Engineer: The target is the large ribosomal subunit protein eL30 from Euryarchaeota, and the binder is a minibinder, a small protein built from helices. The site is awkward. The target offers a loop, G75-K76-P77-F78-L79, that puts greasy side chains right beside a lysine and leaves backbone groups needing polar partners. Next to it lies a helix carrying L68, G71 and T72. How does one small surface satisfy all of that? Here are the sequences.

Target: MDVNREIKRTVDTGKVILGTNKSINSLKTGNAKMIIYTQNCPKSIKEDILYYSKISSIPILEFGGTSLELGTVCGKPFLVSVMAVMSPGESNILSGGKVYGN

Starting binder: SSSYIKEIEKLIDEDKPLEALKLLAKVHKEDKVSHLEAYKALLKVLRKYPKSKDEIVYNEAVKVGQKIYKKAIEASPEESEQAQKLANEWLAEQ

A model of the two together, with the target as the first chain:
Amino acid sequence: MDVNREIKRTVDTGKVILGTNKSINSLKTGNAKMIIYTQNCPKSIKEDILYYSKISSIPILEFGGTSLELGTVCGKPFLVSVMAVMSPGESNILSGGKVYGN
Amino acid sequence: SSSYIKEIEKLIDEDKPLEALKLLAKVHKEDKVSHLEAYKALLKVLRKYPKSKDEIVYNEAVKVGQKIYKKAIEASPEESEQAQKLANEWLAEQ
Repeated sequence: MDVNREIKRTVDTGKVILGTNKSINSLKTGNAKMIIYTQNCPKSIKEDILYYSKISSIPILEFGGTSLELGTVCGKPFLVSVMAVMSPGESNILSGGKVYGN
Repeated sequence: SSSYIKEIEKLIDEDKPLEALKLLAKVHKEDKVSHLEAYKALLKVLRKYPKSKDEIVYNEAVKVGQKIYKKAIEASPEESEQAQKLANEWLAEQ
């Protein structure tokens, strides 16, 4: 899977939330289909994502780059450390996720 | 300063977005405009030239915008907060 291409397709054809706080809220409420976070995401945020992903059985994907690179992949003029996939649209992004634990 | 921002805005109004982006990137790199002034001018380009209208201009504006945003985030907590507010406002309009 070309993760960058599938993320771009998700943004272009699906529905996403961009930003740490809003994305984690969608994870907490069980509304997100997947959470994507960057390698340089703060440890406390990663721990929250892992915890709520396990509870909600929502898959997560660690993006293999920085928040700058994820922002570029999303085609946005800002940094993205965490994003939520609400609908994959035409992408195969959901295939790349893993539910941590259990 | 405001004179560079006025010139950039004039280029945007004249439908010369690539010239506007070139001047904006240059004067921002040379520290002749503040990060937040530059980011506001950058977002004006994105508002006038969404991806559906001109993908080449849009992609170039995104690249310039990311450089300015990164500098604003790194500069101070206050500039970081204001840059985030501007980005969120733009995103909500999309």

Analyst: It has to mix nonpolar packing with well-placed hydrogen bonds. In the starting model, binder helices 3, 4 and 5 do most of this work. Y39 and L46 on helix 3 meet the target's P77. Y58, V62, Q66 and Y69 on helix 4 run along the loop and the target helix, and A87, W90 and L91 on helix 5 gather around the target's F78. One caution applies throughout: every structure here, and every gain, loss or tie, is a computer's estimate and not a laboratory measurement. This starting binder is the first template.

Engineer: Tell me what Y39K + Y58E + Y69F does to affinity for the target. The first is on helix 3, the others on helix 4.

Analyst: It is predicted to lower it, by a wide margin, so the template stays. In the template, Y39 hydrogen-bonds to the backbone of the target's P77, Y58 does the same at G75, and Y69 packs against F78 and L79. With the mutations, the model no longer places the binder reliably, so there are no new contacts to read. Swapping two tyrosines for charged side chains probably costs those polar contacts, but the three mutations can't be separated here.

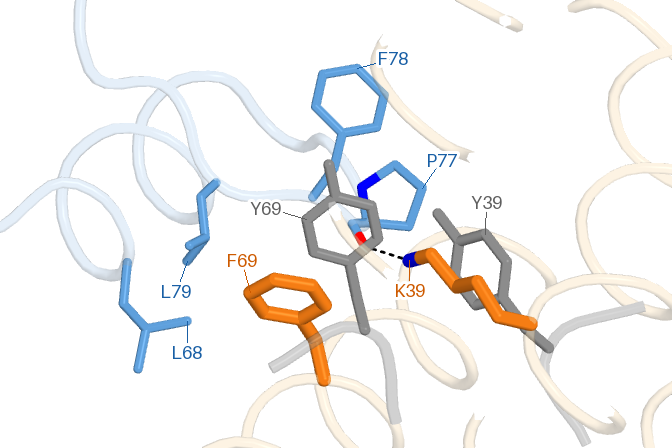
Close-up of Y69F and Y39K with the target's L68, P77, F78 and L79; the old side chains are gray, the new ones orange and the target's residues blue. Each close-up shows one of several predicted models, with close polar atoms joined by dashes; only those that persist from model to model count as bonds in the text.

Engineer: If S80A, on helix 5, went into the binder, would the complex with the target be more or less stable?

Analyst: Less stable, by prediction; the template is kept. Neither S80 nor A80 has a lasting contact with the target. What changes is elsewhere: the binder's Q66 loses both its hydrogen bond to the target's T72 and its packing there. Nothing in the contacts shows how position 80 would cause that, so the link remains open.

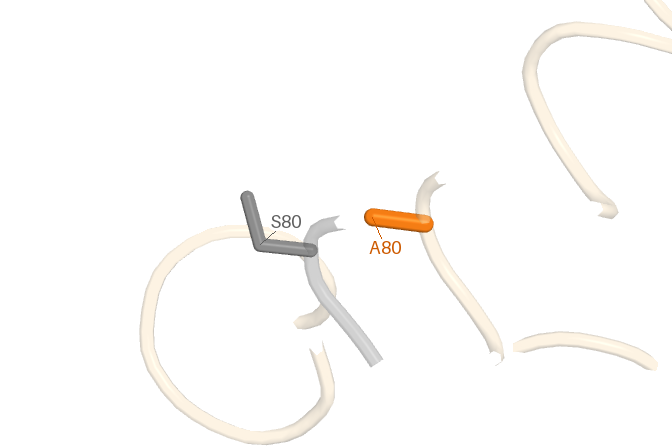
Close-up of S80A, where no target residue is close enough to be drawn.

Engineer: Assess whether the L46Y + V62L variant is likely to gain or lose affinity for the target. That is one mutation on helix 3 and one on helix 4.

Analyst: Likely to lose affinity, and heavily, according to the model. The template is unchanged. L46 packs on the target's P77, and V62 on G75 and K76. The candidate gives no trustworthy placement against the target. Both new side chains are larger than the old ones, so crowding against the loop is a plausible reason, though either mutation could be responsible.

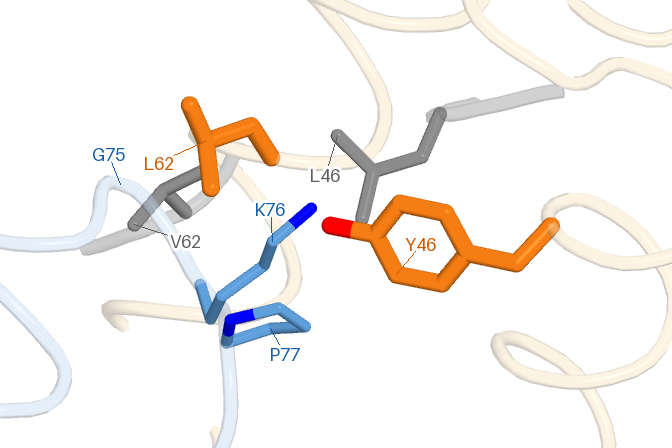
Close-up of V62L and L46Y with the target's G75, K76 and P77.

Engineer: True or false: V62S + Y69F + W90Y strengthens binding to the target. Two are on helix 4, and W90 is on helix 5.

Analyst: True, binding is predicted to improve, and this candidate becomes the template. F69 now reaches the target's L68 and P77 as well as F78 and L79. The other two shrink their contacts: S62 only grazes G75 and P77, and Y90 keeps a light touch on F78 where W90 had also covered K76 and P77. Y58 trades its bond to the G75 backbone for one to K76, and Q66 now packs on G75 and K76. There are losses too, L46 from P77 and the K51 salt bridge to the target's D12. The less polar ring at 69 may suit this greasy patch, but the gain belongs to the set.

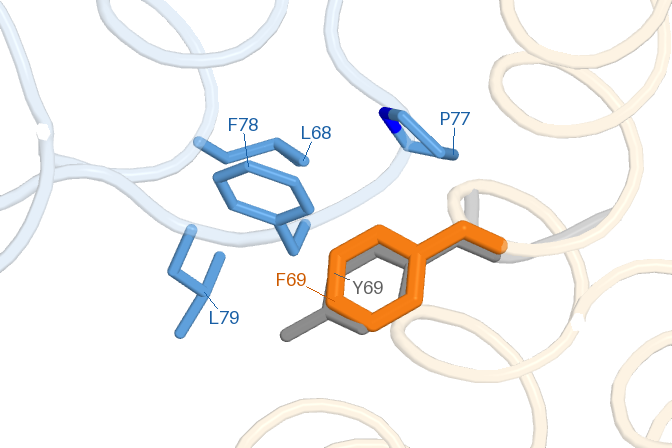
Close-up of Y69F with the target's L68, P77, F78 and L79, the old binder laid onto the new pose.

Engineer: Does the Y39F variant retain less affinity for the target than the template?

Analyst: Yes, it is predicted to retain much less, so the template holds its place. This mutation stands alone, which makes it informative. Y39 hydrogen-bonds to the backbone of the target's P77; F39 packs on P77 and F78 instead. Q84 even gains a hydrogen bond to the backbone of L79, and A87 packs on F78. The likely reason is that phenylalanine lacks the hydroxyl, and extra nonpolar contact doesn't make up for the lost hydrogen bond.

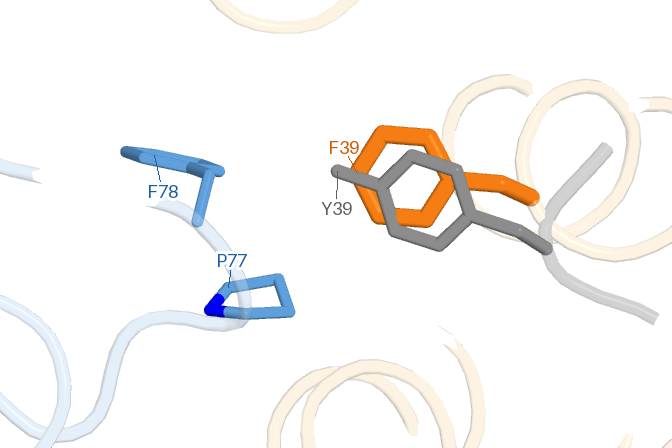
Close-up of Y39F with the target's P77 and F78.

Engineer: What happens to affinity for the target when Y58Q + I73F is introduced into the binder? Both are on helix 4.

Analyst: Affinity is expected to hold steady. With no clear gain, the template carries on. Y58 gives up its hydrogen bond to the target's K76, and Q58 finds no lasting partner. Meanwhile I73, which only brushed L68, becomes a phenylalanine that packs on both L68 and L79. The larger nonpolar side chain may offset the lost polar contact, but the pair doesn't prove it.

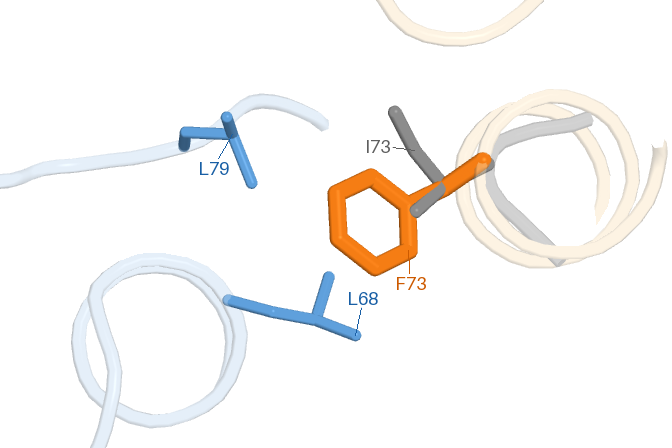
Close-up of I73F with the target's L68 and L79.

Engineer: Tell me what S76N does to affinity for the target. That position is in a binder loop, just past helix 4.

Analyst: It is predicted to raise it, and the candidate becomes the template. Yet neither S76 nor N76 has a steady contact with the target. The changes are at a distance: L46 packs on P77 again, and S62 hydrogen-bonds to the backbone of G75 and packs on K76. Against that, Q66 no longer packs on G75 or K76, and F69 no longer packs on L68. The contacts record a rearrangement without saying why this asparagine would bring it about.

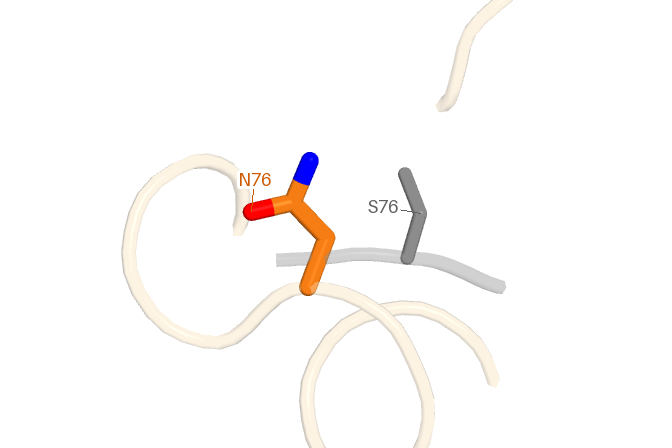
Close-up of S76N, where no target residue is close enough to be drawn.

Engineer: If Q84H, on helix 5, went into the binder, would the complex with the target be more or less stable?

Analyst: Much less stable, by prediction, so it goes no further. In the template, Q84 hydrogen-bonds to the backbone of the target's L79 and also packs on that leucine. With H84 the model can't settle on a dependable pose. Histidine's ring has a different size and shape from glutamine's flexible amide, and it may not manage both jobs at once.

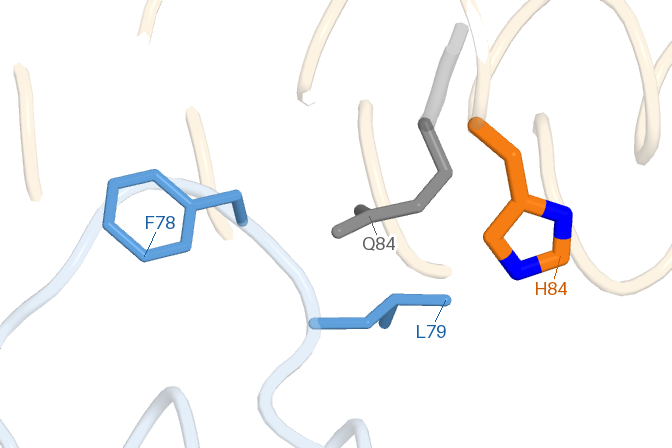
Close-up of Q84H with the target's F78 and L79, the variant laid onto the earlier design's pose.

Engineer: Assess whether the Y58R + A61S + F69L variant is likely to gain or lose affinity for the target. All three are on helix 4.

Analyst: Likely to lose affinity, with a large predicted drop; the template stands. R58 makes no steady contact where Y58 had bonded to the target's K76. S61 only skims P77, as A61 did. L69 keeps F78 but lets go of L79. Around them, L46 drops off P77, and S62 stops packing on K76 and P77. Leucine has no aromatic ring, which may weaken the grip at 69, but the mutations arrive together and share the blame.

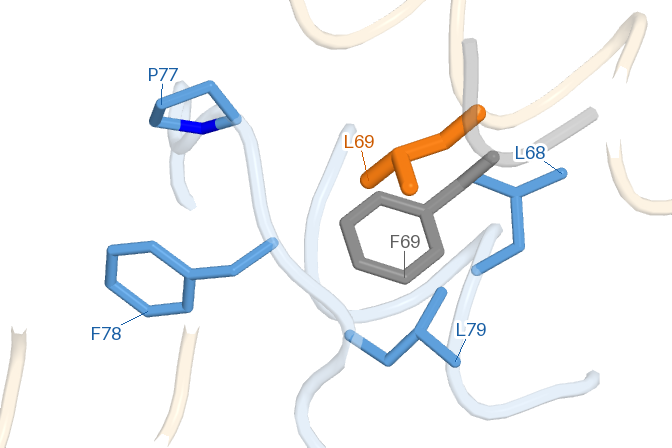
Close-up of F69L with the target's L68, P77, F78 and L79.

Engineer: True or false: Y39K, on its own this time, strengthens binding to the target.

Analyst: False; binding is predicted to get much weaker, and the template remains. Y39's hydrogen bond to the backbone of the target's P77 is the contact at stake, and the model with K39 offers no pose worth trusting. Like F39, lysine lacks the tyrosine hydroxyl, which probably matters here.

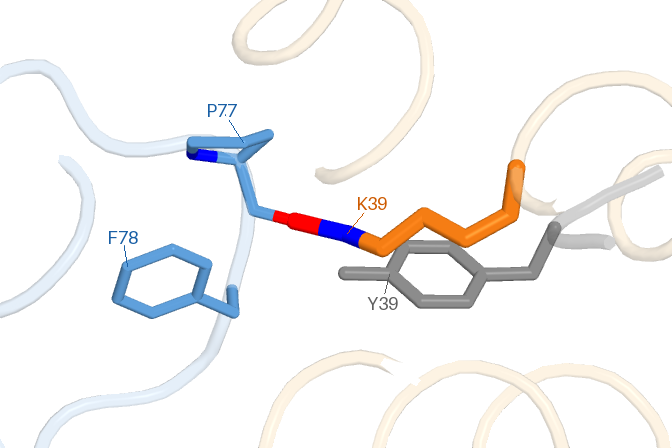
Close-up of Y39K with the target's P77 and F78.

Engineer: Does the A61Y + Q66T + K70Y variant, all on helix 4, retain less affinity for the target than the template?

Analyst: Yes, far less by prediction, and the template is retained. Q66 packs on the target's T72 and hydrogen-bonds to the backbone of K76. T66 packs on G75 and K76 but keeps neither of those contacts. Y61 merely grazes K76, while Y70 packs on L68 just as K70 did. L42 picks up P77, but L46 loses it, and S62 no longer packs on K76 or P77. Threonine is shorter than glutamine, which may explain the missing hydrogen bond, though not necessarily the whole loss.

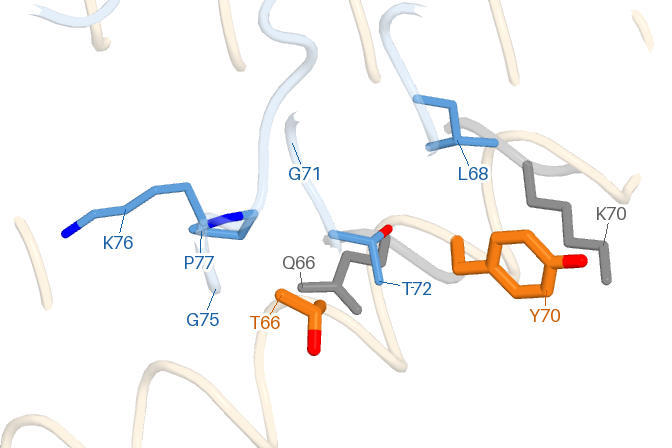
Close-up of Q66T and K70Y with the target's L68, G71, T72, G75, K76 and P77.

Engineer: What happens to affinity for the target when F69Y + L91M is introduced into the binder? One is on helix 4, the other on helix 5.

Analyst: Affinity is predicted to fall sharply; the template is untouched. The local contacts don't explain it. Y69 packs on L68, P77, F78 and L79, more of the target than F69 covers, and M91 still packs on F78 as L91 does. Q66 and Y90 add packing as well. The visible losses are L46's contact with P77, and S62's packing on K76 and its hydrogen bond to the G75 backbone. More contact, evidently, need not mean a better prediction.

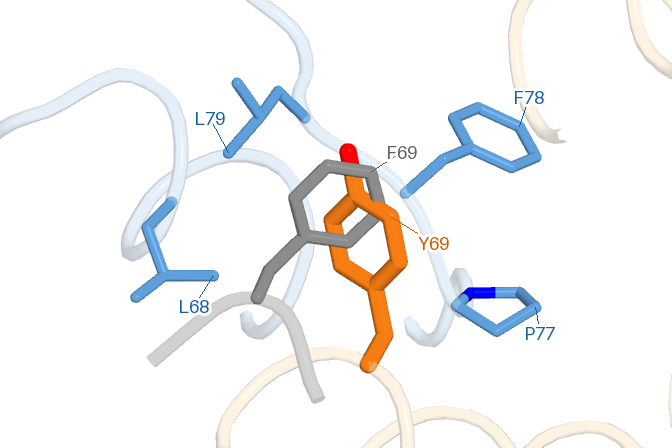
Close-up of F69Y with the target's L68, P77, F78 and L79.

Engineer: Tell me what Y58E + G65Y does to affinity for the target. Both sit on helix 4.

Analyst: It is predicted to lower it, by a lot, so the template stays in place. Y58 hydrogen-bonds to the target's K76, and G65 lies close enough to brush P77. The candidate has no reliable pose. Putting a bulky tyrosine where a glycine sits near the target may leave too little room, but E58 comes along with it and can't be ruled out.

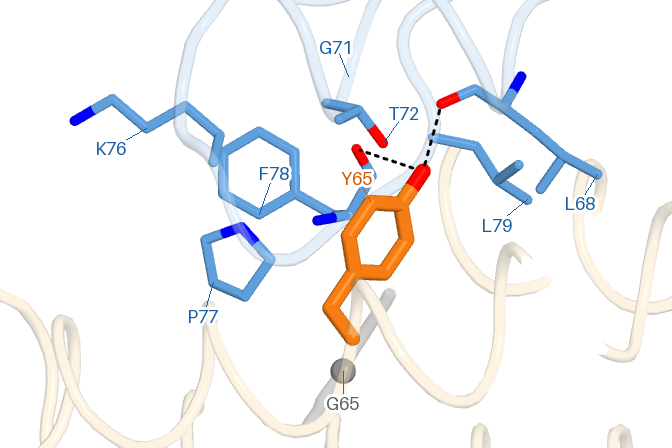
Close-up of G65Y with the target's L68, G71, T72, K76, P77, F78 and L79.

Engineer: If Q66R + A87I went into the binder, on helices 4 and 5, would the complex with the target be more or less stable?

Analyst: Much less stable in the model, and the template is kept. Q66 packs on the target's T72 and hydrogen-bonds to the backbone of K76; A87 packs on F78. Neither replacement can be read, because the binder's placement is uncertain. Arginine brings a positive charge near the target's own lysine, a possible source of repulsion, while the bulkier I87 is a second suspect.

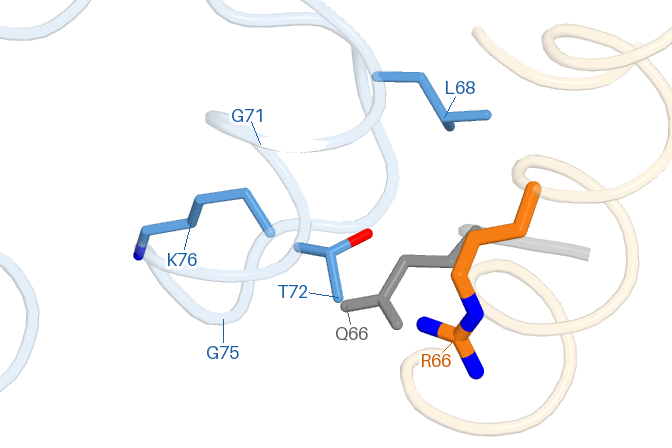
Close-up of Q66R with the target's L68, G71, T72, G75 and K76.

Engineer: Assess whether the L46I + Y58V + L91T variant is likely to gain or lose affinity for the target. These fall on helices 3, 4 and 5.

Analyst: Likely to lose affinity, by a plain predicted margin, so the template is unchanged. I46 still packs on the target's P77, and T91 still packs on F78. V58 loses the hydrogen bond to K76, but Y58Q + I73F lost it too and held steady. T91 is more polar than leucine, so it may suit greasy F78 less well. That is only a guess while three mutations travel together.

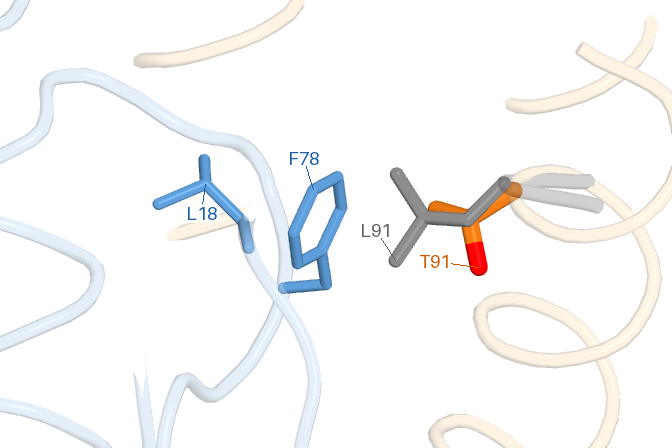
Close-up of L91T with the target's L18 and F78.

Engineer: True or false: S62A + A75E, both on helix 4, strengthens binding to the target.

Analyst: True, binding is predicted to improve, and this candidate becomes the template. S62 packs on the target's K76 and P77 and hydrogen-bonds to the backbone of G75. A62 keeps the packing and gives up the hydrogen bond. E75, like A75, has no steady target contact, and Y58 loses its bond to K76. A small nonpolar side chain may be enough at 62, but the contacts show no clear source for the gain, and E75 may share in it.

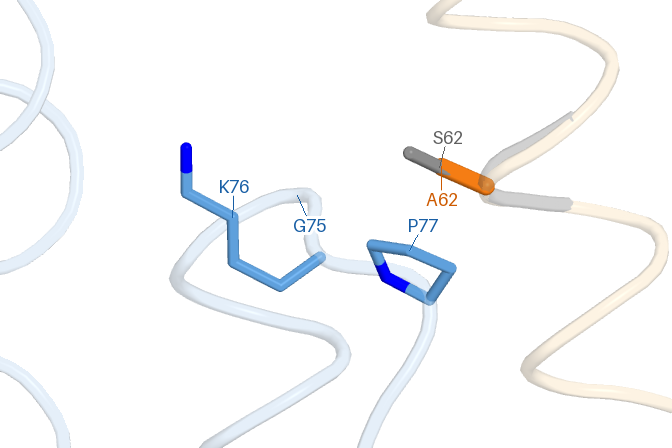
Close-up of S62A with the target's G75, K76 and P77.

Engineer: Does the Q66N + K70F + Q84F variant retain less affinity for the target than the template? That is two mutations on helix 4 and one on helix 5.

Analyst: Yes, far less by prediction, and the template survives. Q66 packs on the target's T72 and bonds to the K76 backbone, K70 packs on L68, and Q84 both packs on L79 and bonds to its backbone. The candidate's pose is too uncertain to show what replaces them. Phenylalanine can't supply the side-chain hydrogen bond that Q84 makes, which is one likely cost among three mutations.

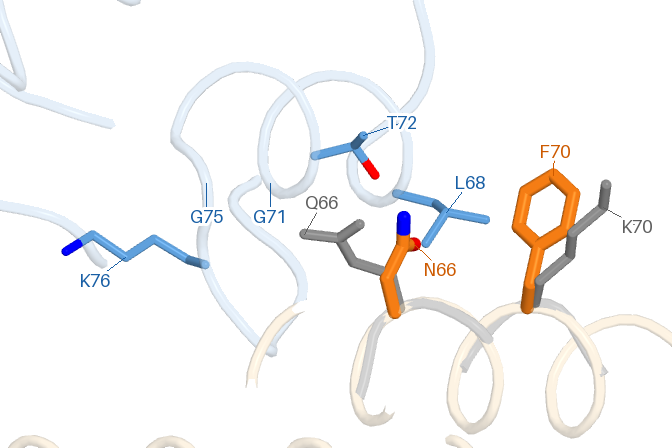
Close-up of Q66N and K70F with the target's L68, G71, T72, G75 and K76, the variant laid onto the earlier design's pose.

Engineer: So which design finishes on top, and how does it compare with the start?

Analyst: The S62A + A75E candidate does. It carries V62A, Y69F, A75E, S76N and W90Y relative to the starting binder, and it is predicted to bind far better, with a confidently modelled interface.

Final binder: SSSYIKEIEKLIDEDKPLEALKLLAKVHKEDKVSHLEAYKALLKVLRKYPKSKDEIVYNEAAKVGQKIFKKAIEENPEESEQAQKLANEYLAEQ

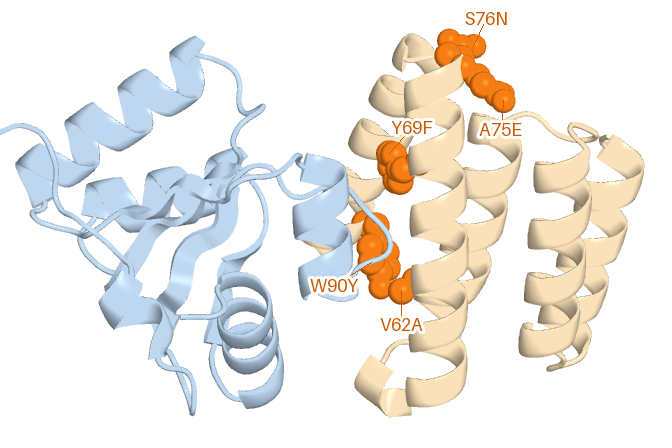
The whole final complex, with the target in pale blue, the binder in pale orange and the side chains that differ from the start as orange spheres.

Engineer: What does this target want from a binder, then?

Analyst: The predictions favor a nonpolar surface with a few exact hydrogen bonds set into it. The firmest lesson is Y39: tested alone, both phenylalanine and lysine cost a great deal, so keep the tyrosine that bonds to the backbone of the target's P77. Q84 comes next. Histidine alone fails badly there, which favors a glutamine that can both pack on L79 and bond to its backbone. Q66 looks similar beside T72 and K76, since threonine, arginine and asparagine all sit in failing candidates, though never alone.

Engineer: And the greasy positions?

Analyst: Around P77, F78 and L79, the predictions favor L46, F69, A87 and L91, with I73 reaching L68 and L79. Phenylalanine at 69 arrives with a gain, and candidates replacing it with leucine or tyrosine fall, but always in company. At 62, small side chains appear in both improved candidates that change it, while leucine appears in a failing one. Y58's hydrogen bond seems dispensable, as the final design lacks it.

Engineer: What should be avoided?

Analyst: Charge at 39, and probably at 66. Be wary of bulk at 61 and 65, where the evidence is bundled. And don't ignore positions that never touch the target: S76N alone helps and S80A alone hurts, for reasons the contacts leave unexplained.